Antibody variants against a Legionellaceae DUF3775 protein

A proline surrounded by acidic side chains marks this site on the DUF3775 domain-containing protein from Legionellaceae. The binder is an antibody Fv.

Target, possibly one domain of the protein: MLNIDTETICDLLDKARQFQAKEEVSFPEETAEMDSLYVLADHQDDPVYQEVVEYIDDLRPDQQATLVALMYLGRGDYSQDEWEDAFNFAQDELTKCTGEYLLSRPSVADDIERGLNILGISYRE

Starting design: VH: QITLKESGPTLVKPTQTLTLTCTFSGFSSSSSVGAVSWIRQPPGKALEWLASIRFDDKKYYNPSLKSRLTVTKDTSKNQVVLTMTNMDPVDTATYYCARVRNGALAYWGQGTLVTVSS VL: DIQMTQSPSSLSTSVGDRVTITCRASQDINTYVAWYQQKPGKAPKLLIYDSSRLQSGVASRFSGSGSGTDFTFTISSLQPEDVATYFCQQDGDYPWTFGQGTKLEIK

Folding the sequences together gives this model.
């Protein structure tokens, strides 16, 4: 049982896809801190971006860690049996800017969705 | 830098409806209002949570007061509005709005004292 | 409703002393506790969230710990500007509830 309801996760995924699909969004090359700063600087006045970032950053730290750990699981960084390890790592490494971090990852919505599937969690319909 | 300010009447008669507005400022470019809570503190007493409104417009109310409370937000004005019906002298308190971050009440307005008296 | 029982209700100690304040929840609330400082006539200020996480801009002499039902807030070395009322709050279940506070004074 996740500490975030699946309806909330699905809404976040839909909005993340909506933001990332915009033609003016670009993702810098692979440095996590630079990625977050670059996305923030380019999109501070985008209302979809701000909506998603605020939604994520308003969550409790353990809920934020769940989203990050789901992404790690969906990327293949951890197996299903390693869920607690992925969660604990995500919780220990939480930044003050989790929403910006997640949205800087172009495949974040697909990765989280895959993470839910790996855990066997129904999240739509 | 996020700031909040409560506005509304400071004196209300018993049975009247109180309407308080929380106005956000300090966002560089956002028109959206994040998660906001209303809290009150009677003079010399503990804080009491009244209501919260989430970014997605879900609303939560203190069950002991739910029949009297309504919270709404207007993202175009960066405002959250609390309405409390049937005011009574025991409702005299300082009323705060606060911005939620990381599940906690991270940024508070300065508060507004509302006195309920004939 | 989850009750937060805070102790002591008041505390008087000296500059440089270690201060410890406790909160007990009436049921298990995981780590879902925040600690606030409130000076007379001012709004509360968040110091600690999620039991042990320091809020941005808060001095490192403030800390928190605990999980389940027993929570501790500590000032490692009391400063004159720390004179205030401190209180805990649970955010694990609605309605969110606050401790009654600990009034901290300097001898």
């Amino acid at each position: 049982m996740l500490n975030i309801d699946t309806e909330t996760i699905c809404d976040l995924l839909d909005k993340a896809r909506q933001f990332q699909a915009k033609e003016e969004v670009s993702f810098p090359e692979e440095t996590a801190e630079m990625d977050s700063l670059y996305v923030l600087a380019d999109h501070q006045d985008d209302p979809v971006y701000q909506e998603v970032v605020e939604y994520i950053d308003d969550l409790r730290p353990d809920q934020q860690a769940t989203l990050v750990a789901l992404m790690y699981l969906g990327r293949g960084d951890y197996s299903q049996d390693e869920w607690e390890d992925a969660f604990n790592f995500a919780q220990d490494e939480l930044t003050k800017c989790t929403g910006e971090y997640l949205l800087s990852r172009p495949s974040v919505a697909d990765d989280i969705e895959r993470g839910l599937n790996i855990l066997g969690i129904s999240y739509r319909e | 830098q996020i700031t909040l300010k409560e506005s509304g009447p400071t004196l209300v008669k018993p049975t009247q409806t109180l309407t308080l507005t929380c106005t956000f400022s300090g966002f560089s470019s956002s028109s959206s209002v994040g998660a906001v809570s209303w809290i009150r503190q009677p003079p010399g007493k503990a804080l009491e949570w009244l209501a919260s409104i989430r970014f997605d417009d879900k609303k939560y109310y203190n069950p002991s007061l739910k029949s009297r409370l309504t919270v709404t937000k207007d993202t175009s004005k960066n405002q959250v509005v609390l309405t409390m019906t049937n005011m009574d002298p025991v409702d005299t308190a300082t009323y705060y709005c606060a911005r939620v971050r990381n599940g906690a009440l991270a940024y508070w307005g300065q508060g507004t004292l509302v006195t309920v008296s004939s | 409703d989850i009750q937060m029982t805070q102790s002591p209700s008041s505390l008087s100690t000296s500059v440089g002393d270690r201060v410890t304040i406790t909160c007990r929840a009436s049921q298990d609330i995981n780590t879902y506790v925040a600690w606030y400082q409130q000076k007379p006539g001012k709004a509360p200020k968040l110091l600690i969230y999620d039991s042990s996480r320091l809020q941005s801009g808060v001095a490192s002499r403030f800390s928190g710990s605990g999980s389940g039902t027993d929570f501790t807030f500590t000032i490692s070395s009391l400063q004159p500007e720390d004179v205030a009322t401190y209180f805990c709050q649970q955010d694990g279940d609605y309605p969110w509830t606050f401790g009654q506070g600990t009034k901290l004074e300097i001898k």

Numbering runs sequentially along each chain, not by an antibody scheme. Every structure and binding outcome here is a computed prediction, not a measurement.

At the start, light-chain Y49, D50 and R53 gather around that proline, target P61, while heavy-chain R99 and R101 pair with target acids among E54, D57 and D58. Each mutant is made from, and compared with, the best design so far, called the incumbent.

1. Q: Is predicted binding better after heavy-chain N102S and light-chain S56R, or not? A: Not. It is far worse. In CDR-H3, N102 hydrogen-bonds to target Q64 and the D57 backbone and rests against P61, while S56 in CDR-L2 only grazes target K96. The mutant cannot be placed reliably. Serine may be too short to reach Q64, but neither change is tested alone.

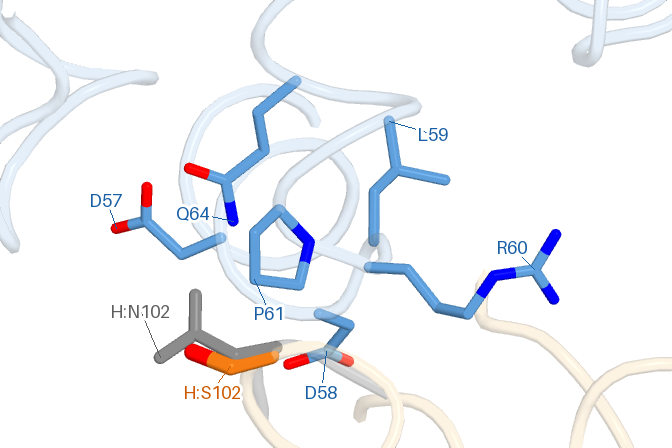
Heavy-chain N102S is shown with the old side chain gray, the new one orange and target residues, including D57, P61 and Q64, blue. Here and below, any dashes link polar atoms that lie close in one sampled model; the description keeps to bonds found in a majority of the models.

2. Q: Is the mutant with heavy-chain K58H and light-chain D50F worth synthesizing for tighter binding? A: No, it is predicted to bind worse. In CDR-H2, histidine loses the lysine's faint contact with target D5 and E7. In CDR-L2, F50 keeps target P61 and adds D62, and heavy-chain R54 settles against target Y55. A greasy ring beside an acid may be a poor trade.

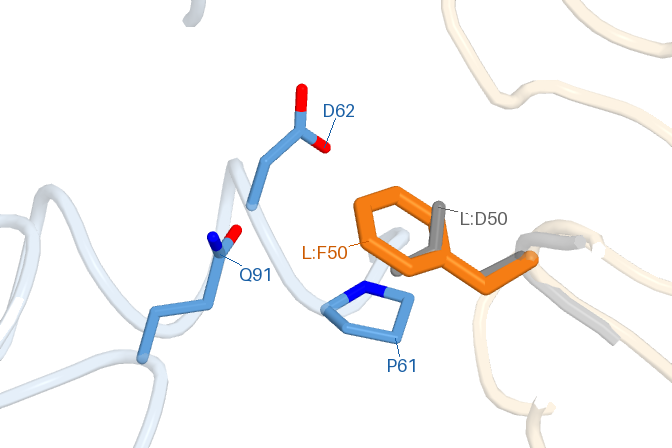
Light-chain D50F is shown with target P61, D62 and Q91.

3. Q: Would you expect heavy-chain R54W and light-chain D91N to loosen the binder's hold? A: Yes, the modelled hold loosens greatly. Beforehand, R54 in CDR-H2 brushes target T8 and Y55, and D91 in CDR-L3 bonds through its backbone to target R60. The mutant has no dependable placement, so contacts do not explain the loss.

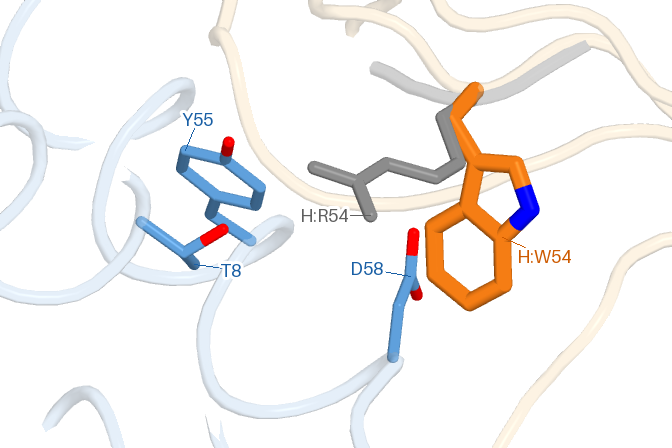
Heavy-chain R54W is overlaid on the earlier pose, beside target T8, Y55 and D58.

4. Q: Do heavy-chain F55L and D56S improve predicted binding, or not? A: Not. It is much worse. In CDR-H2, F55 lies against target E51 and Y55, whereas D56 has no lasting partner. Leucine may fit that surface less well, though the new arrangement is too uncertain to tell.

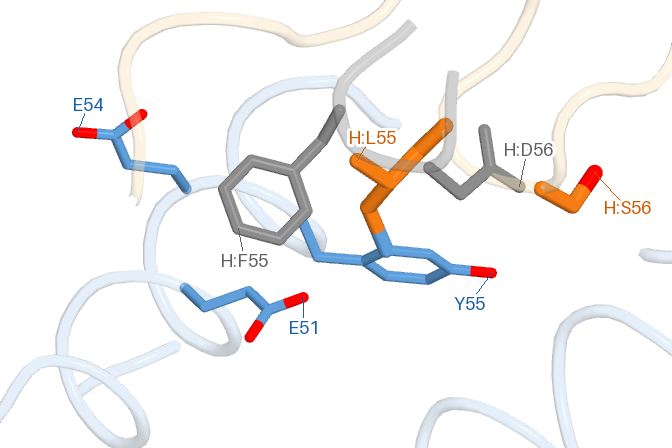
Heavy-chain F55L and D56S are shown with target E51, E54 and Y55.

5. Q: If the goal is tighter binding, are heavy-chain S29N and K58Y worth making? A: No, predicted binding falls sharply. S29 in CDR-H1 only skims target D45, as K58 does target D5 and E7. No trustworthy complex emerges, and such marginal contacts leave the drop unexplained.

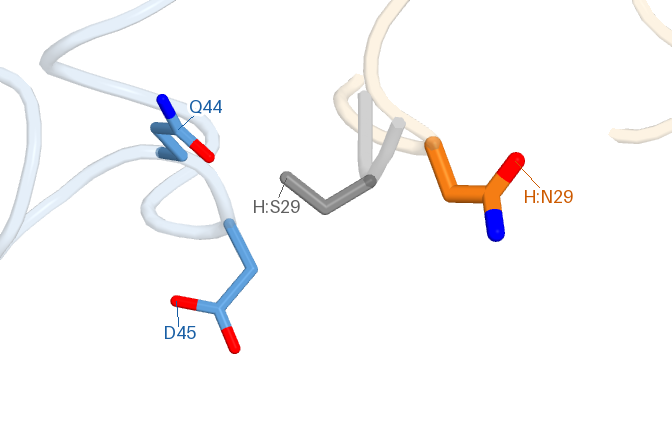
Heavy-chain S29N is overlaid on the earlier pose, beside target Q44 and D45.

6. Q: Would you expect heavy-chain D56N and light-chain D91N to loosen the hold? A: No, the predicted hold tightens, and this mutant becomes the incumbent. N56 hydrogen-bonds to target D11, where the aspartate had no steady partner, while the backbone bond from position 91 to target R60 fades to a light touch. Both changes remove negative charge, which plausibly suits an acidic target, but their contributions cannot be separated.

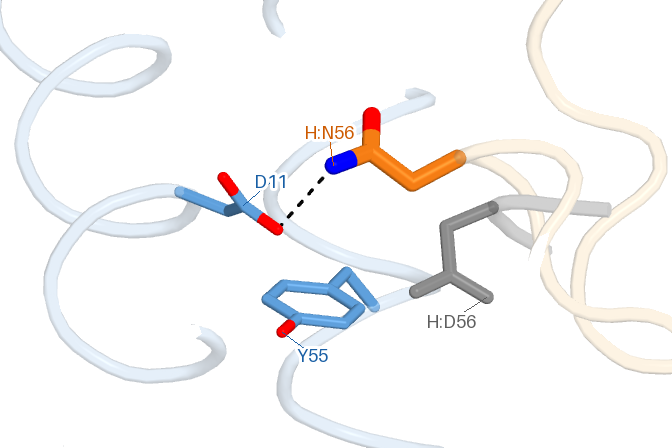
Heavy-chain D56N is shown with target D11 and Y55.

7. Q: Is predicted binding better after heavy-chain F55Y and V100I? A: Not better; it is about the same, so the incumbent stays. The tyrosine keeps target E51 and Y55, spreads onto T8, D11 and L12, and hydrogen-bonds to D11 and K15. Heavy-chain N56 also bonds to target K15, and I100, like the valine, just grazes target D58. The cost of stripping water from polar groups may offset the added bonds.

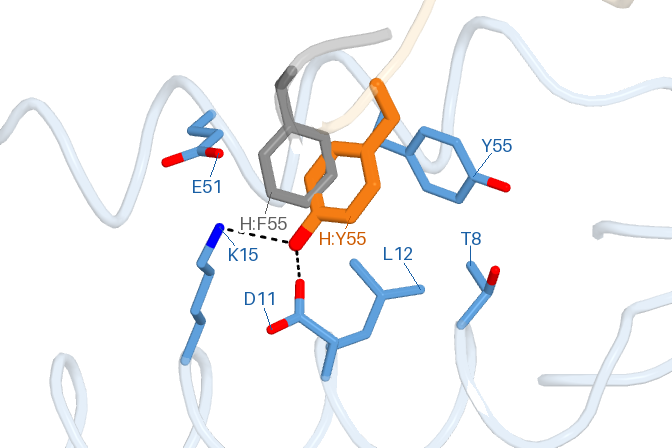
Heavy-chain F55Y is shown with target D11, K15, E51 and Y55.

8. Q: Do heavy-chain S28D and R101K merit synthesis for tighter binding? A: Probably not; predicted binding looks unchanged. Position 28 has no stable contact either way. K101 preserves the salt bridge to target D57 without the arginine's packing, and heavy-chain S32 loses target Q50. Positive charge may be what matters most at 101.

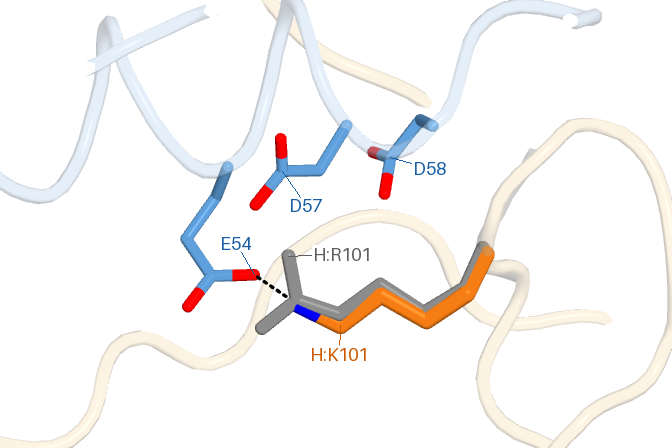
Heavy-chain R101K is shown with target E54, D57 and D58.

9. Q: Should heavy-chain S29I and N102D loosen the hold? A: Yes, the computed hold weakens greatly, leaving no reliable placement. S29 has only a glancing contact with target P47, but N102 engages target D57, P61 and Q64. Aspartate there would lack the amide's hydrogen-bond donor and put negative charge near target D57 and D58, a plausible penalty.

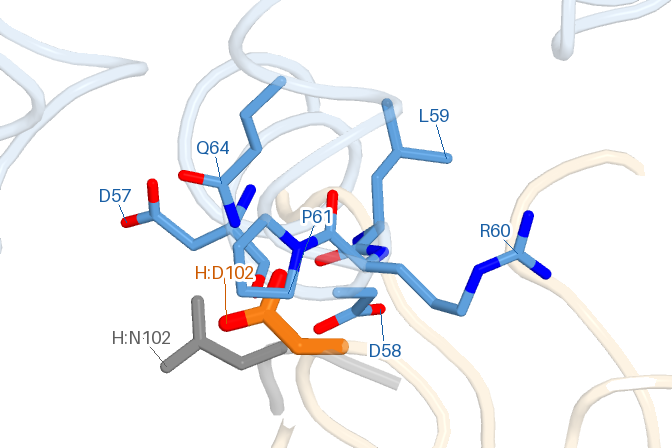
Heavy-chain N102D is overlaid on the earlier pose, beside target D57, D58, P61 and Q64.

10. Q: Is modelled binding better with heavy-chain F55G and light-chain Y49G, or not? A: Not. It is far worse. In the incumbent, F55 covers target K15, E51 and Y55, and framework Y49 leans on target P61. Glycines remove both rings and add flexibility, which may be why no clear binding arrangement results.

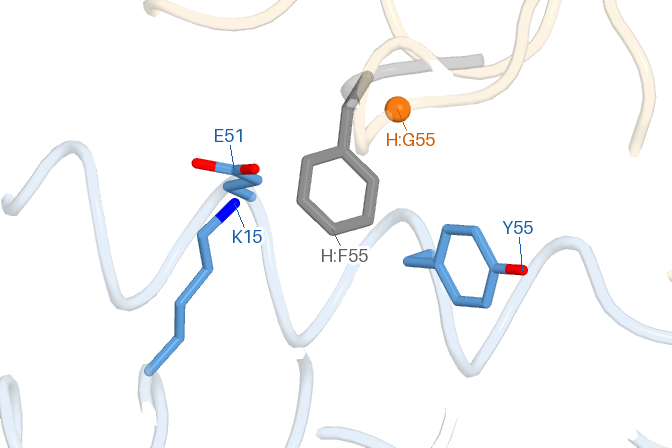
Heavy-chain F55G is shown with target K15, E51 and Y55.

11. Q: Is the mutant with heavy-chain S32T and V100F worth making for a tighter grip? A: No, it is expected to bind far worse. S32 in CDR-H1 sits against target Q50, and V100 in CDR-H3 scarcely reaches target D58. Extra bulk could disturb these loops, but there is no credible complex to check that against.

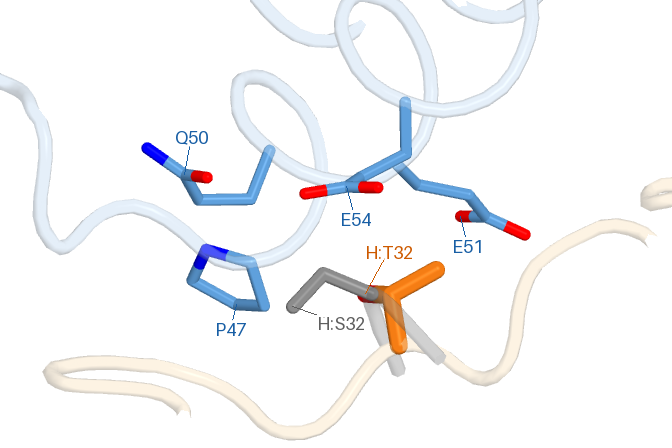
Heavy-chain S32T is shown with target P47, Q50, E51 and E54.

12. Q: Would you expect heavy-chain F55Y and N102Q to loosen the hold? A: Yes, the predicted loss is large, and the new contacts are uncertain. Since F55Y is tolerated in mutant 7, suspicion falls on N102Q. A longer amide may not fit where asparagine meets target D57, P61 and Q64.

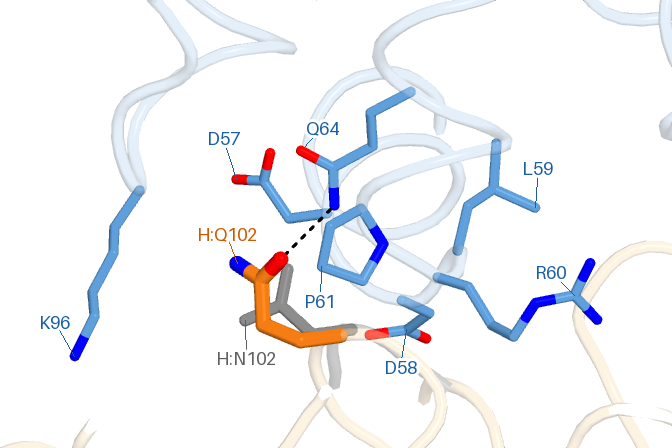
Heavy-chain N102Q is shown with target D57, P61 and Q64.

13. Q: Is predicted binding better after heavy-chain G34R and R54W, or not? A: Better, yes, and both changes pass into the incumbent. Both positions previously made only faint contact. Now R34 in CDR-H1 forms a salt bridge with target E54, and W54 lies against target D58. Backbone bonds form from heavy-chain N102 to target D58 and from light-chain N91 to target R60, while heavy-chain S32 leaves target Q50. Charge pairing and broader packing may both help. R54W and light-chain D91N also occur together in mutant 3, so their effect appears to depend on context.

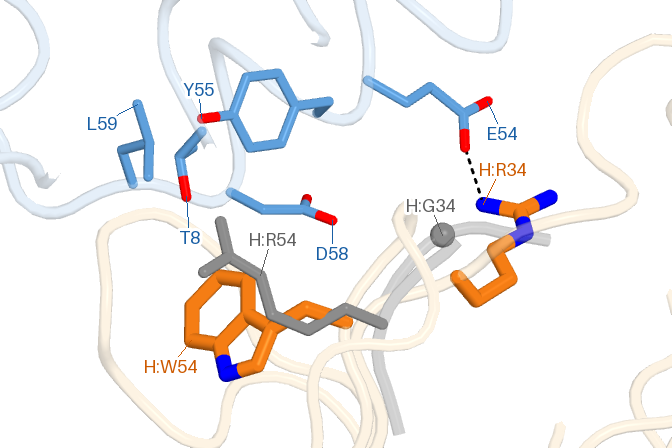
Heavy-chain G34R and R54W are shown with target E54, Y55 and D58.

14. Q: Are heavy-chain W54H and N102Y worth synthesizing for tighter binding? A: No, predicted binding is far worse. H54 trades packing on target D58 for packing and a hydrogen bond with Y55. Y102 keeps the backbone bond to target D58 and reaches K96, but loses D57 and Q64. Heavy-chain R101 also loses its salt bridge to target D57. These polar losses probably outweigh the new contacts.

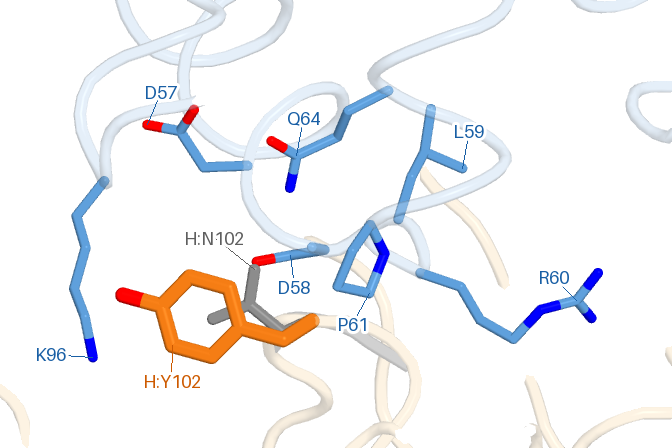
Heavy-chain N102Y is shown with target D57, D58, Q64 and K96.

15. Q: Would heavy-chain S28R and N102H loosen the hold? A: Yes, the modelled hold loosens. Where serine only brushed target Q50, R28 packs there, bonds to the Q44 backbone and pairs with D45. H102 retains the backbone bonds to target D57 and D58, but swaps the Q64 bond for one to the D57 backbone. Losing Q64 may cost more than the arginine supplies.

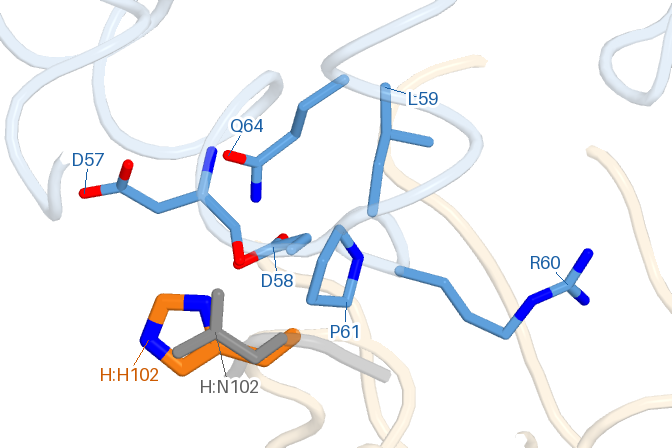
Heavy-chain N102H is shown with target D57, D58 and Q64.

16. Q: Do heavy-chain G103H and light-chain N91E improve predicted binding, or not? A: Not. It is much worse, with no convincing placement. Both original residues bond through their backbones, G103 to target D58 and N91 to target R60. Histidine may crowd that close approach, and glutamate restores negative charge near an acidic surface.

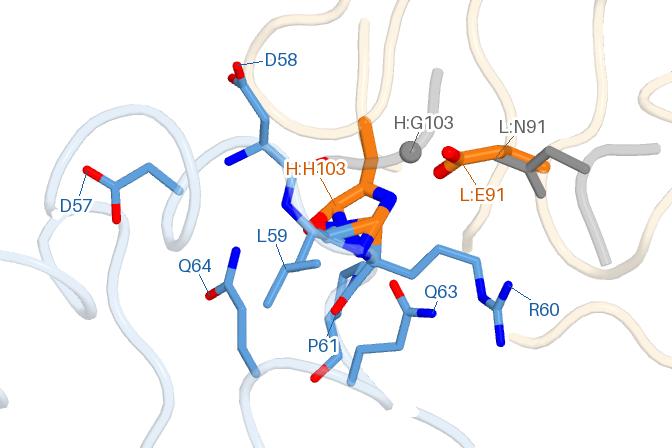
Heavy-chain G103H and light-chain N91E are shown with target D58, L59 and R60.

17. Q: Is the mutant with heavy-chain F55M and Y60T worth synthesizing for tighter binding? A: Yes, likely worth it; predicted binding improves, making it the incumbent. M55 keeps target E51 and Y55 and exchanges D11 for E54, while T60 drops a faint contact with target D5. Heavy-chain N56 shifts from target D11 to Y55, and heavy-chain R101 gains a salt bridge to target E54. Heavy-chain A35 and K58 lose target D58 and D5, respectively. Flexible methionine may let the loop settle around target E54, though Y60T could contribute too.

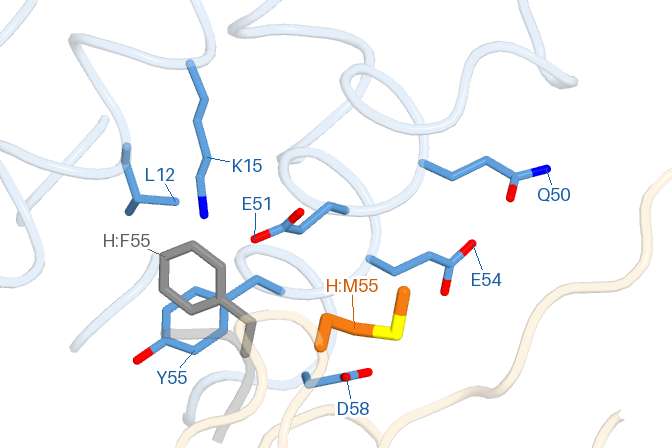
Heavy-chain F55M is shown with target E51, E54 and Y55.

Mutant 17 is the best overall and is predicted to bind far better than the start, with a confidently modelled interface. It carries heavy-chain G34R, R54W, F55M, D56N and Y60T, plus light-chain D91N.

Final design: VH: QITLKESGPTLVKPTQTLTLTCTFSGFSSSSSVRAVSWIRQPPGKALEWLASIWMNDKKTYNPSLKSRLTVTKDTSKNQVVLTMTNMDPVDTATYYCARVRNGALAYWGQGTLVTVSS VL: DIQMTQSPSSLSTSVGDRVTITCRASQDINTYVAWYQQKPGKAPKLLIYDSSRLQSGVASRFSGSGSGTDFTFTISSLQPEDVATYFCQQNGDYPWTFGQGTKLEIK

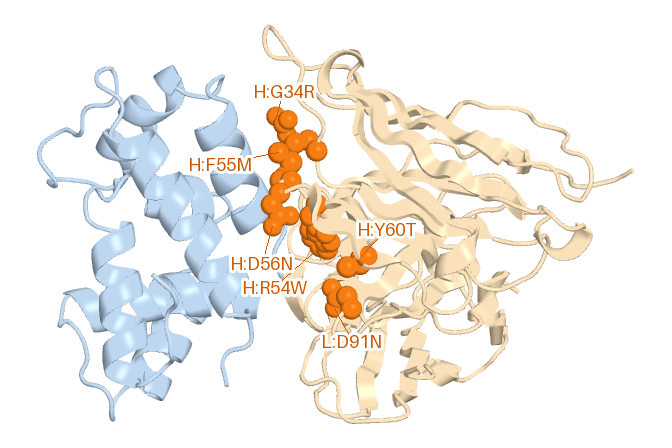
The final complex shows the target in pale blue and the binder in pale orange, with side chains that differ from the start as orange spheres.

The predictions favor positive charge facing the target's acidic helix: heavy-chain R34, R99 and R101 all pair with target E54, and R101 also reaches D57 and D58. Lysine appears tolerated at 101. Alongside, they favor large packing side chains at heavy-chain 54 and 55, here tryptophan and methionine, and a neutral amide at 56, all against target Y55.

They also favor keeping heavy-chain N102 and G103, whose backbones meet the target's from D57 to L59 while the asparagine bonds to Q64. Light-chain Y32, Y49, D50, R53 and N91 hold the target's R60 to D62 stretch through packing and hydrogen bonds.

Because every change is tested in a pair, the cautions are inferences: avoid replacing heavy-chain N102, putting bulky rings at heavy-chain 100 or 103, stripping the side chains from heavy-chain 55 and light-chain 49, or returning acids to heavy-chain 56 and light-chain 91. Extra contacts alone do not ensure better predicted binding.